# Designing a minibinder against a Lacticaseibacillus TetR regulator

The target is a TetR-family transcriptional regulator from Lacticaseibacillus, or possibly one domain of it. The site is a mostly helical surface that mixes small hydrophobic side chains with charged and polar ones.

Target sequence: MVGISHDTDQRILEQAMNMIRENGEDQLSLRKLARAIGLTTGAFYKHFATKDALLRAVTQLLSQREEAEMAQVLGQITDPEEKLLVMAAEILERFEADPHLMHFLFFNPAARDVLKVEPGQFGFYDQVIQLIKDVLRKRGITIDPQILFIQLWSFIQGYGLLIDSGITSYDPNLVRKTLKDLLEVSND

Starting binder, 64 residues: MKKISREEARRIVREVERAMRRSGTKNKEAKGFLPLLLEAALEGDTPAYKIRFLARLVLKAIER

Co-folded model of the target and the binder:
């Protein structure tokens, strides 16, 4: 249950997410946000002193929600390769459905630090690395899991941007072929 | 982000439940995904992509 000393923080973060979904991160104004939730500018600064601090908190909240929701889906799947494909499908379909928020999640400063964070700081990163290790073990491949993570992350981000820009659409066969090809090359 | 109407969400759920019954599947994944779809459909203001995504997971699992 939430609603302790950070209940106002939660309301600020929810409103920020809505504003990002509607108009994108570039249009997010702290003054408009404070006004929308009934705070003076001074009162708002007590919760988030900078736009960067606010955006990092929004990223963390969204990451927690996405991880919890995805964990329910992945819990129904046994095959780690299928888990990766289902995660990719959810991410890529959301680039079509929720482009402003997905662009924010992948390209704001907190998202750019995901590869630099220490283990345990972002559960999503730890979950994906573990799935990759499970896939490599199942296939008998002895490559650094972080190499495959970077390859897959790069593909998903690049493909997501192409989908977001309207150049192409999500094709699950492309994703499946890409994973298969990467695993076959790594097996060499 | 587009939201799905309650009527359309119920229609999708009924179609998936009917496919589940017709298939007679014992597939563990299909049985596991269906409650997730039902929970999402009962929530207000559910994103359309979430309902479609979960429905596809059930339907693809039935086909296996």
């Amino acid at each position: 249950m939430v609603g302790i000393s950070h209940d106002t923080d939660q309301r600020i973060l929810e409103q920020a997410m809505n504003m990002i979904r509607e108009n994108g991160e570039d249009q997010l104004s702290l003054r408009k946000l404070a006004r929308a939730i009934g705070l003076t500018t001074g009162a708002f600064y007590k919760h988030f002193a900078t736009k960067d601090a606010l955006l990092r908190a929004v990223t963390q909240l969204l990451s927690q929600r996405e991880e919890a929701e995805m964990a329910q889906v992945l819990g129904q799947i046994t095959d780690p390769e299928e888990k990766l494909l289902v995660m990719a499908a959810e991410i890529l379909e959301r680039f079509e459905a929720d482009p402003h928020l997905m662009h924010f999640l992948f390209f704001n400063p907190a998202a750019r630090d995901v590869l630099k964070v220490e283990p345990g700081q972002f559960g999503f990163y730890d979950q994906v690395i573990q799935l990759i290790k499970d896939v490599l073990r199942k296939r008998g491949i002895t490559i650094d899991p972080q190499i495959l993570f970077i390859q897959l992350w790069s593909f998903i981000q690049g493909y997501g941007l192409l989908i977001d820009s309207g150049i192409t659409s999500y094709d699950p066969n492309l994703v499946r072929k890409t994973l298969k090809d990467l695993l076959e090359v790594s097996n060499d | 982000m587009k939201k799905i109407s309650r009527e359309e969400a119920r229609r999708i759920v009924r179609e998936v439940e009917r496919a589940m019954r017709r298939s007679g599947t014992k597939n563990k994944e299909a049985k596991g995904f269906l409650p997730l779809l039902l929970e999402a459909a009962l929530e207000g203001d559910t994103p359309a992509y979430k309902i479609r995504f979960l429905a596809r997971l059930v339907l693809k699992a039935i086909e296996r």

All structures and binding outcomes here come from computer prediction, with no laboratory measurement.

At the start, the binder's second helix lies against the target's Gln72, Val73, Gln76 and Ile77. Its third helix runs along the target's Val86, Ala89, Glu90, Glu93, Arg94 and Ala97, and also reaches Glu69. Each step changes several binder residues and is compared with the baseline, the best design so far.

## The edges of the site and the third helix

Step 1 makes Glu29Asp and Lys60Glu, and predicted affinity is lower. The binder's Glu29 packs against the target's Ile77, whereas the shorter Asp only grazes Gln76 and Ile77. At position 60, Lys has no lasting contact and Glu just brushes the target's Pro172. The lost packing may matter, but so may the charge reversal.

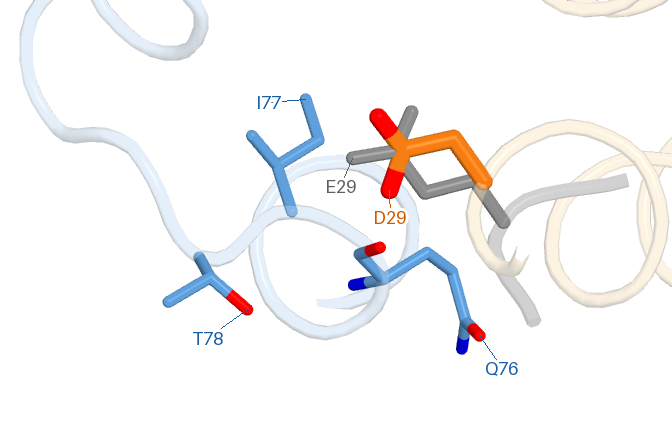
Glu29Asp beside the target's Gln76, Ile77 and Thr78, with the old side chain gray, the new one orange and target residues blue. In every panel, a dashed line is a polar contact in that particular model; the discussion ignores those that don't recur across predictions.

With Met1Arg, Gly32Gln, Tyr49Trp and Arg56Tyr, step 2 is predicted to bind much more weakly. The variant cannot be placed reliably on the target, so only the old contacts can guide us. The binder's Met1 rests on the target's Arg21 and Asp98, Tyr49 hydrogen-bonds to Arg94, and Arg56 forms a salt bridge with Glu93. Arg1 would face another positive charge, Trp49 lacks the hydroxyl, and Tyr56 is uncharged.

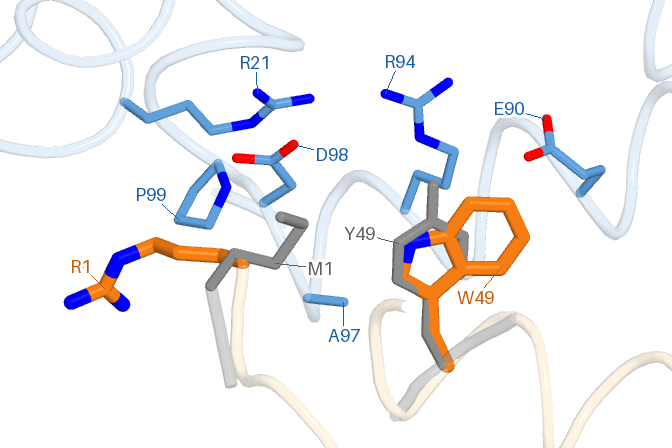
Tyr49Trp and Met1Arg, overlaid on the earlier pose, near the target's Arg21, Glu90, Arg94, Ala97 and Asp98.

Step 3 pairs Lys2Pro with Arg56Asp, and predicted affinity is far lower. No dependable binding mode emerges. The binder's Lys2 has no lasting contact to lose, so suspicion falls on position 56, where Asp would repel the target's Glu93 instead of attracting it.

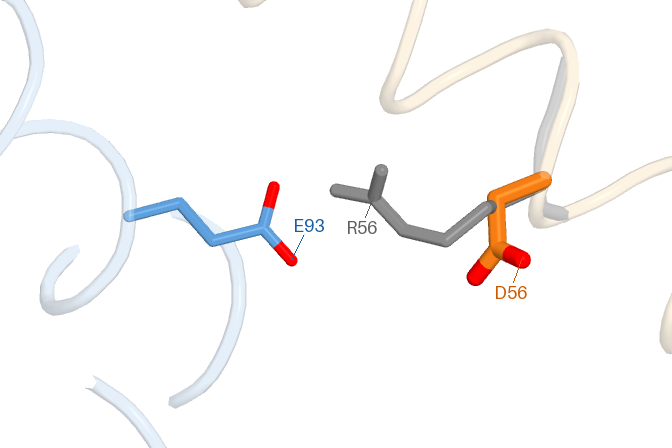
Arg56Asp, overlaid on the earlier pose, opposite the target's Glu93.

Met20Ala, Lys31Phe, Thr46Val and Arg64Lys make up step 4, which is predicted to bind far more weakly. Its placement is uncertain, and the old contacts do not explain why: only the binder's Arg64 reaches the target, lightly, at Glu82. Such changes could act through the binder's own fold.

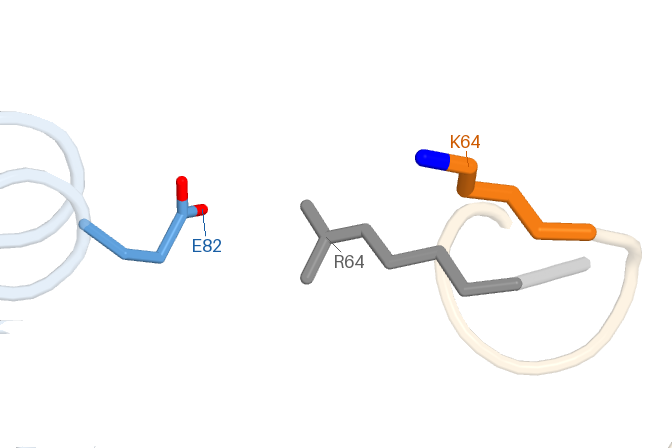
Arg64Lys, overlaid on the earlier pose, near the target's Glu82.

In step 5, Glu29Lys, Lys31Phe, Leu38Arg and Ala48Glu give a much lower predicted affinity. The complex is again poorly defined. Of these binder residues, only Glu29 has a steady target contact, with Ile77. Lys31Phe recurs from step 4, making it a suspect, though it is never tested alone.

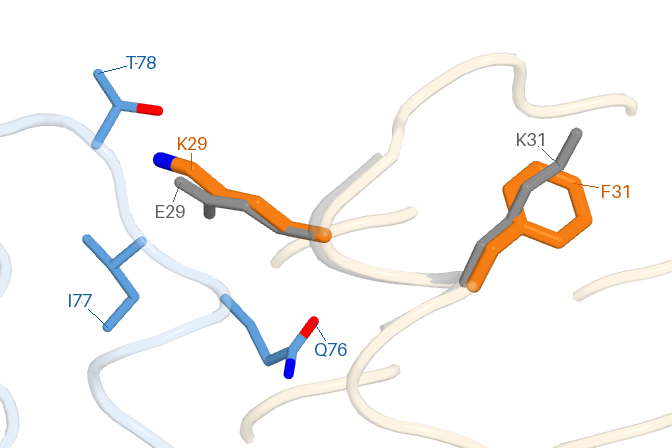
Glu29Lys and Lys31Phe, overlaid on the earlier pose, with the target's Gln76, Ile77 and Thr78.

Step 6 introduces Phe53Met, Arg56Lys and Leu57Phe, and the binder is predicted to bind much more weakly. No trustworthy arrangement is found. In the baseline, Phe53 covers the target's Ala89 and Glu90, Leu57 sits on Val86, and Arg56 pairs with Glu93. The new residues keep hydrophobicity and charge, which suggests that shape and reach matter too.

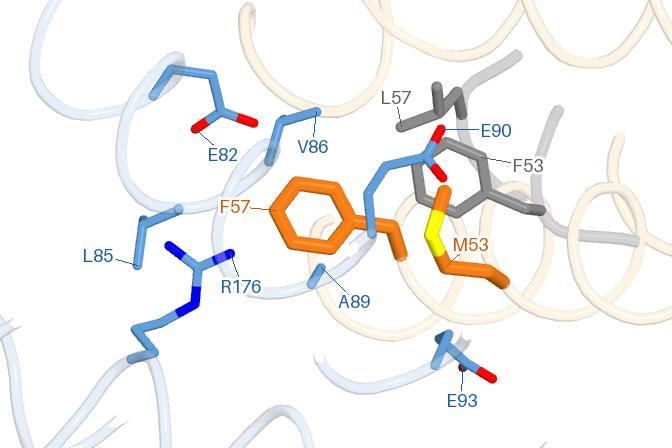
Phe53Met and Leu57Phe facing the target's Val86, Ala89, Glu90 and Glu93.

## The second helix and the neighboring contacts

Step 7 brings Arg6Lys, Glu29Asp and Phe33Leu, and predicted affinity is higher. The binder's Asp29 keeps the packing on the target's Ile77 and adds hydrogen bonds to the side chain and backbone of Thr78. Leu33 touches only Gln76, where Phe also covered Val73 and Ile77, while the binder's Phe53 now extends to the target's Val86 and Glu93. Position 6 stays out of contact.

Asp29 made no such bonds in step 1, so its value seems to depend on context. Perhaps the smaller Leu33 lets the helix settle closer to the target's loop. All three changes enter the baseline.

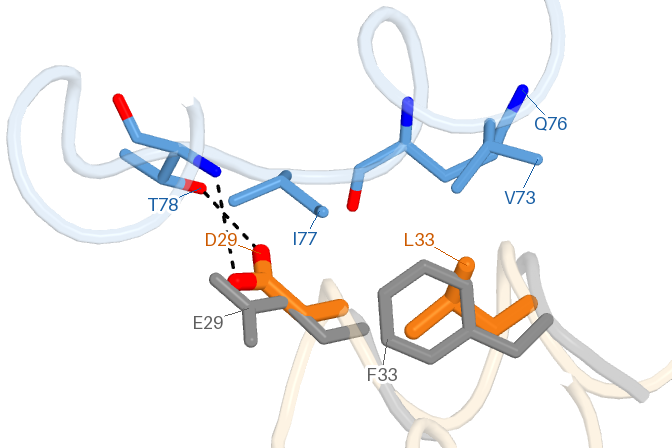
Phe33Leu and Glu29Asp against the target's Val73, Gln76, Ile77 and Thr78.

Tyr49Gln and Leu54Ser follow in step 8, with a far lower predicted affinity. The model cannot settle on a complex. Gln can hydrogen-bond, but lacks the ring that Tyr49 lays on the target's Arg94 and Ala97. Leu54 only skims the target's Val73, though a small polar Ser might also loosen the binder's own packing.

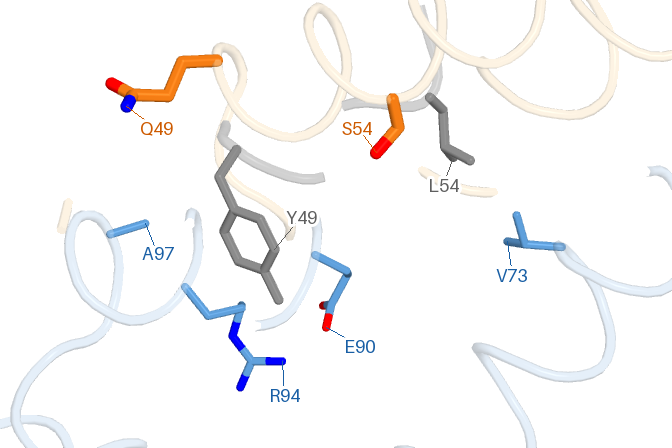
Tyr49Gln and Leu54Ser, overlaid on the earlier pose, near the target's Val73, Glu90, Arg94 and Ala97.

Step 9 combines Asp29Lys, Leu36Trp, Tyr49Asp and Phe53Asn, and is predicted to bind far more weakly. Its position on the target is unresolved. Lys29 cannot accept hydrogen bonds from the target's Thr78, Trp36 may crowd Val73, and both aromatic rings on the binder's third helix are gone. Any of these could be enough.

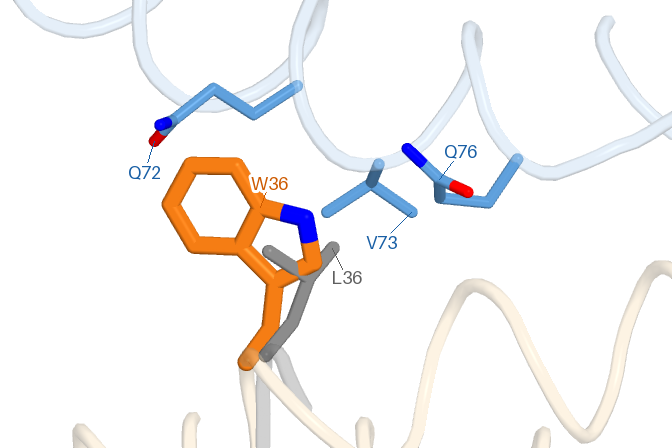
Leu36Trp, overlaid on the earlier pose, beside the target's Gln72, Val73 and Gln76.

For step 10, with Asp29Asn, Leu33Phe, Leu36Arg and Arg56Asn, predicted affinity is much lower. No convincing fit appears. Phe33 was tolerated at the start, but here it comes with a charged Arg36 facing the target's hydrophobic Val73. The binder also loses the charge that meets the target's Thr78 and the one that pairs with Glu93.

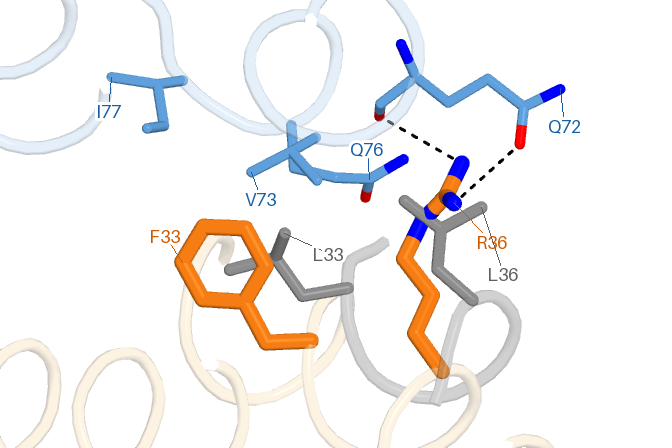
Leu36Arg and Leu33Phe beside the target's Gln72, Val73, Gln76 and Ile77.

Step 11 tries Leu33Ile, Lys50His and Arg64His, and the result is predicted to bind much more weakly. The interface cannot be modelled with confidence. In this baseline, Arg64 forms a salt bridge with the target's Glu82 and Lys50 lightly meets Glu69; His, shorter and mostly neutral, is a poor substitute for either. Ile branches near the backbone and may sit differently on the target's Gln76.

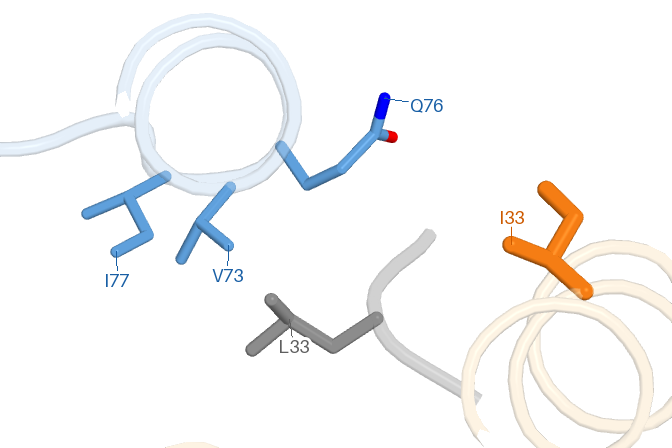
Leu33Ile, overlaid on the earlier pose, near the target's Val73, Gln76 and Ile77.

Leu33Asn and Arg56His, in step 12, leave predicted affinity far lower. The binder has no well-defined position. Asn offers less nonpolar surface to the target's Gln76, and His is unlikely to sustain the salt bridge with Glu93. Both losses are plausible causes.

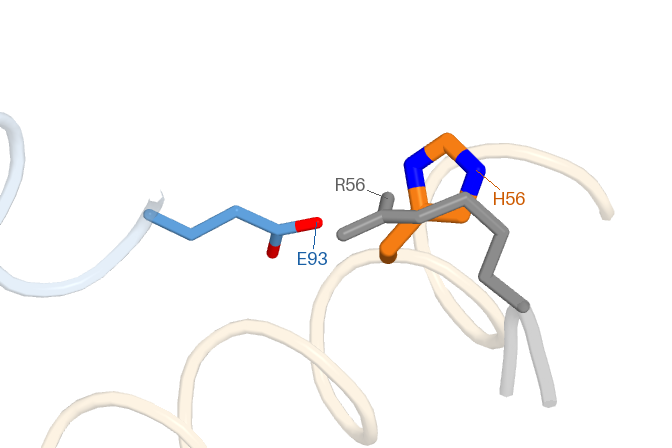
Arg56His, overlaid on the earlier pose, opposite the target's Glu93.

Step 13 makes Asp29Phe and Leu54Ser, and this variant is predicted to bind far more weakly. Its docking is unreliable. A Phe side chain cannot reproduce Asp29's hydrogen bonds to the target's Thr78. However, Leu54Ser also appeared in step 8, so it may share the blame.

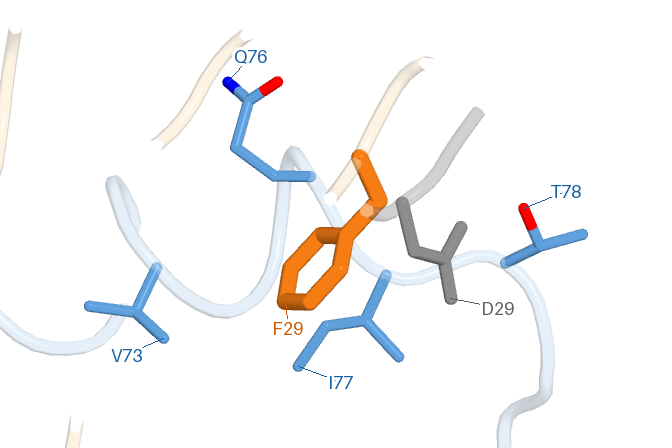
Asp29Phe, overlaid on the earlier pose, near the target's Gln76, Ile77 and Thr78.

## The rim and the main contact face

Step 14 makes Arg10Leu and Pro35Arg, and the binder is predicted to bind more tightly. Neither old residue has a lasting target contact, nor does Leu10, and Arg35 only brushes the target's Gln76. The contacts therefore explain little. Proline interrupts helical hydrogen bonding, so replacing it may steady the second helix. Both changes are carried forward.

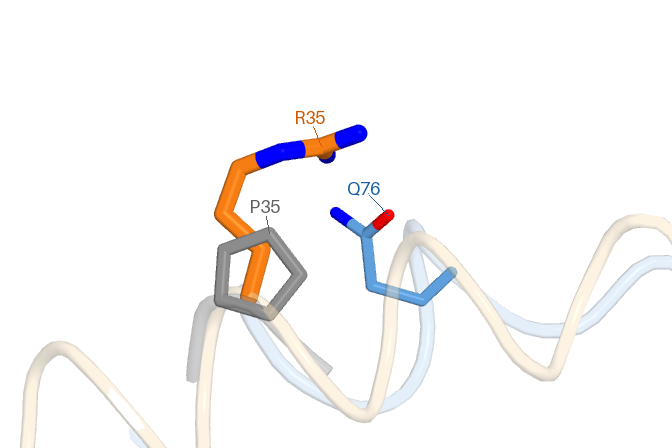
Pro35Arg near the target's Gln76.

With Val13Ala and Leu42Glu in step 15, predicted affinity is essentially unchanged. Neither binder position holds a contact with the target before or after, consistent with their tolerating these changes. The baseline stays as it is.

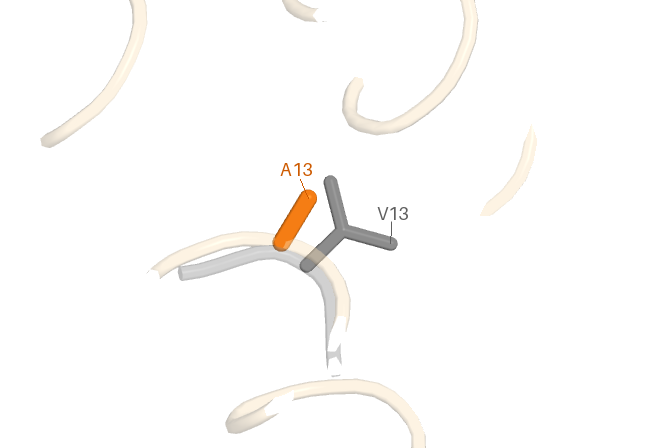
Val13Ala, with no target residue close enough to show.

Step 16 introduces Lys3Leu, Ala40Tyr, Glu43Lys and Thr46Ser, and predicted affinity is higher. Of the new residues, only Tyr40 reaches the target, grazing Glu69 and Gln72. The clearer gains lie elsewhere: the binder's Tyr49 hydrogen-bonds to the target's Glu90, Lys50 forms a salt bridge with Glu90, and Leu54 packs on Val73, although Leu36 loses its packing on Gln76. This suggests a small reseating of the binder, attributable to no single change. All four join the baseline.

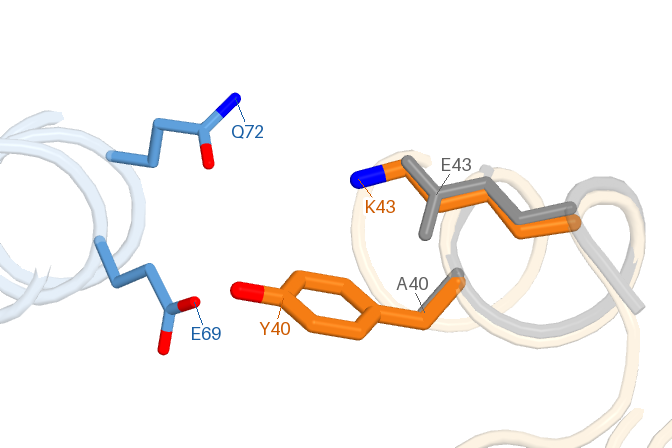
Ala40Tyr and Glu43Lys, with the target's Glu69 and Gln72.

In step 17, Gly32Asp, Leu33Val, Tyr49Met and Arg64His make predicted affinity much lower. No reliable complex forms in the model. Met49 cannot replace Tyr's hydrogen bonds to the target's Glu90 and Arg94, and His64 probably gives up the salt bridge with Glu82. Asp32 and Val33 also reshape the surface facing the target's Gln76.

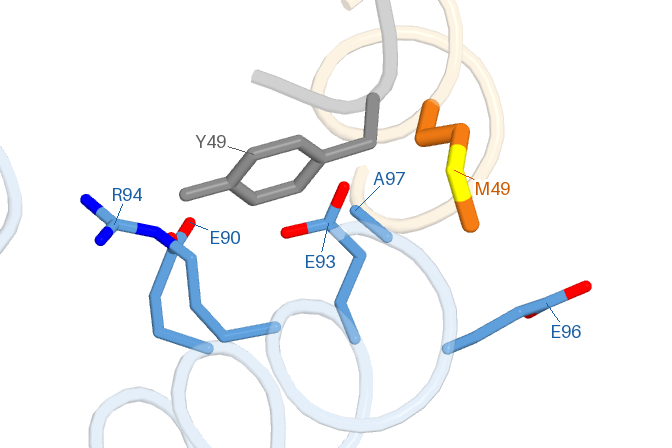
Tyr49Met near the target's Glu90, Glu93, Arg94 and Ala97.

## The whole interface

The best design is that of step 16, which also carries the changes from steps 7 and 14. It has a confidently modelled interface and is predicted to bind far more tightly than the starting binder.

Final binder: MKLISKEEALRIVREVERAMRRSGTKNKDAKGLLRLLLEYALKGDSPAYKIRFLARLVLKAIER

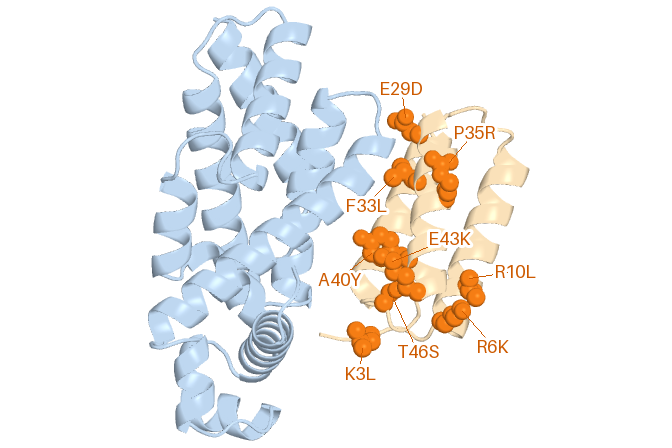
The final complex, with the target pale blue, the binder pale orange and side chains that differ from the start as orange spheres.

The predictions favor a third helix that combines hydrophobic packing with positive charge. The binder's Phe53 covers the target's Val86, Ala89, Glu90 and Glu93, with Leu57 on Val86 and Leu54 on Val73. Tyr49 supplies a ring for the target's Arg94 and Ala97 and hydrogen bonds to Glu90 and Arg94. Long basic side chains meet the target's glutamates: Lys50 pairs with Glu69 and Glu90, Arg56 with Glu93, and Arg64 with Glu82. The binder's Lys60 sits near the like-charged Arg176 of the target, yet the one variant with Glu at 60 has lower predicted affinity.

On the second helix, they favor a short hydrogen-bond acceptor, Asp29, at the target's Thr78, together with Leu33 on Gln76 and Leu36 on Gln72 and Val73. The binder's Arg35, replacing proline, hydrogen-bonds to the target's Gln76 in the final model. At the chain's start, Met1 packs on the target's Arg21 and Asp98.

The predictions argue against replacing the binder's Tyr49, Phe53 or Arg56, putting Lys or Phe at 29, placing bulky or charged residues at 36, or using Phe31, Ser54 or His64. Each was tried only alongside other changes, so these cautions are inferences. The predicted gains come from changes on and around the second helix and away from the site, with the third helix's sequence left intact.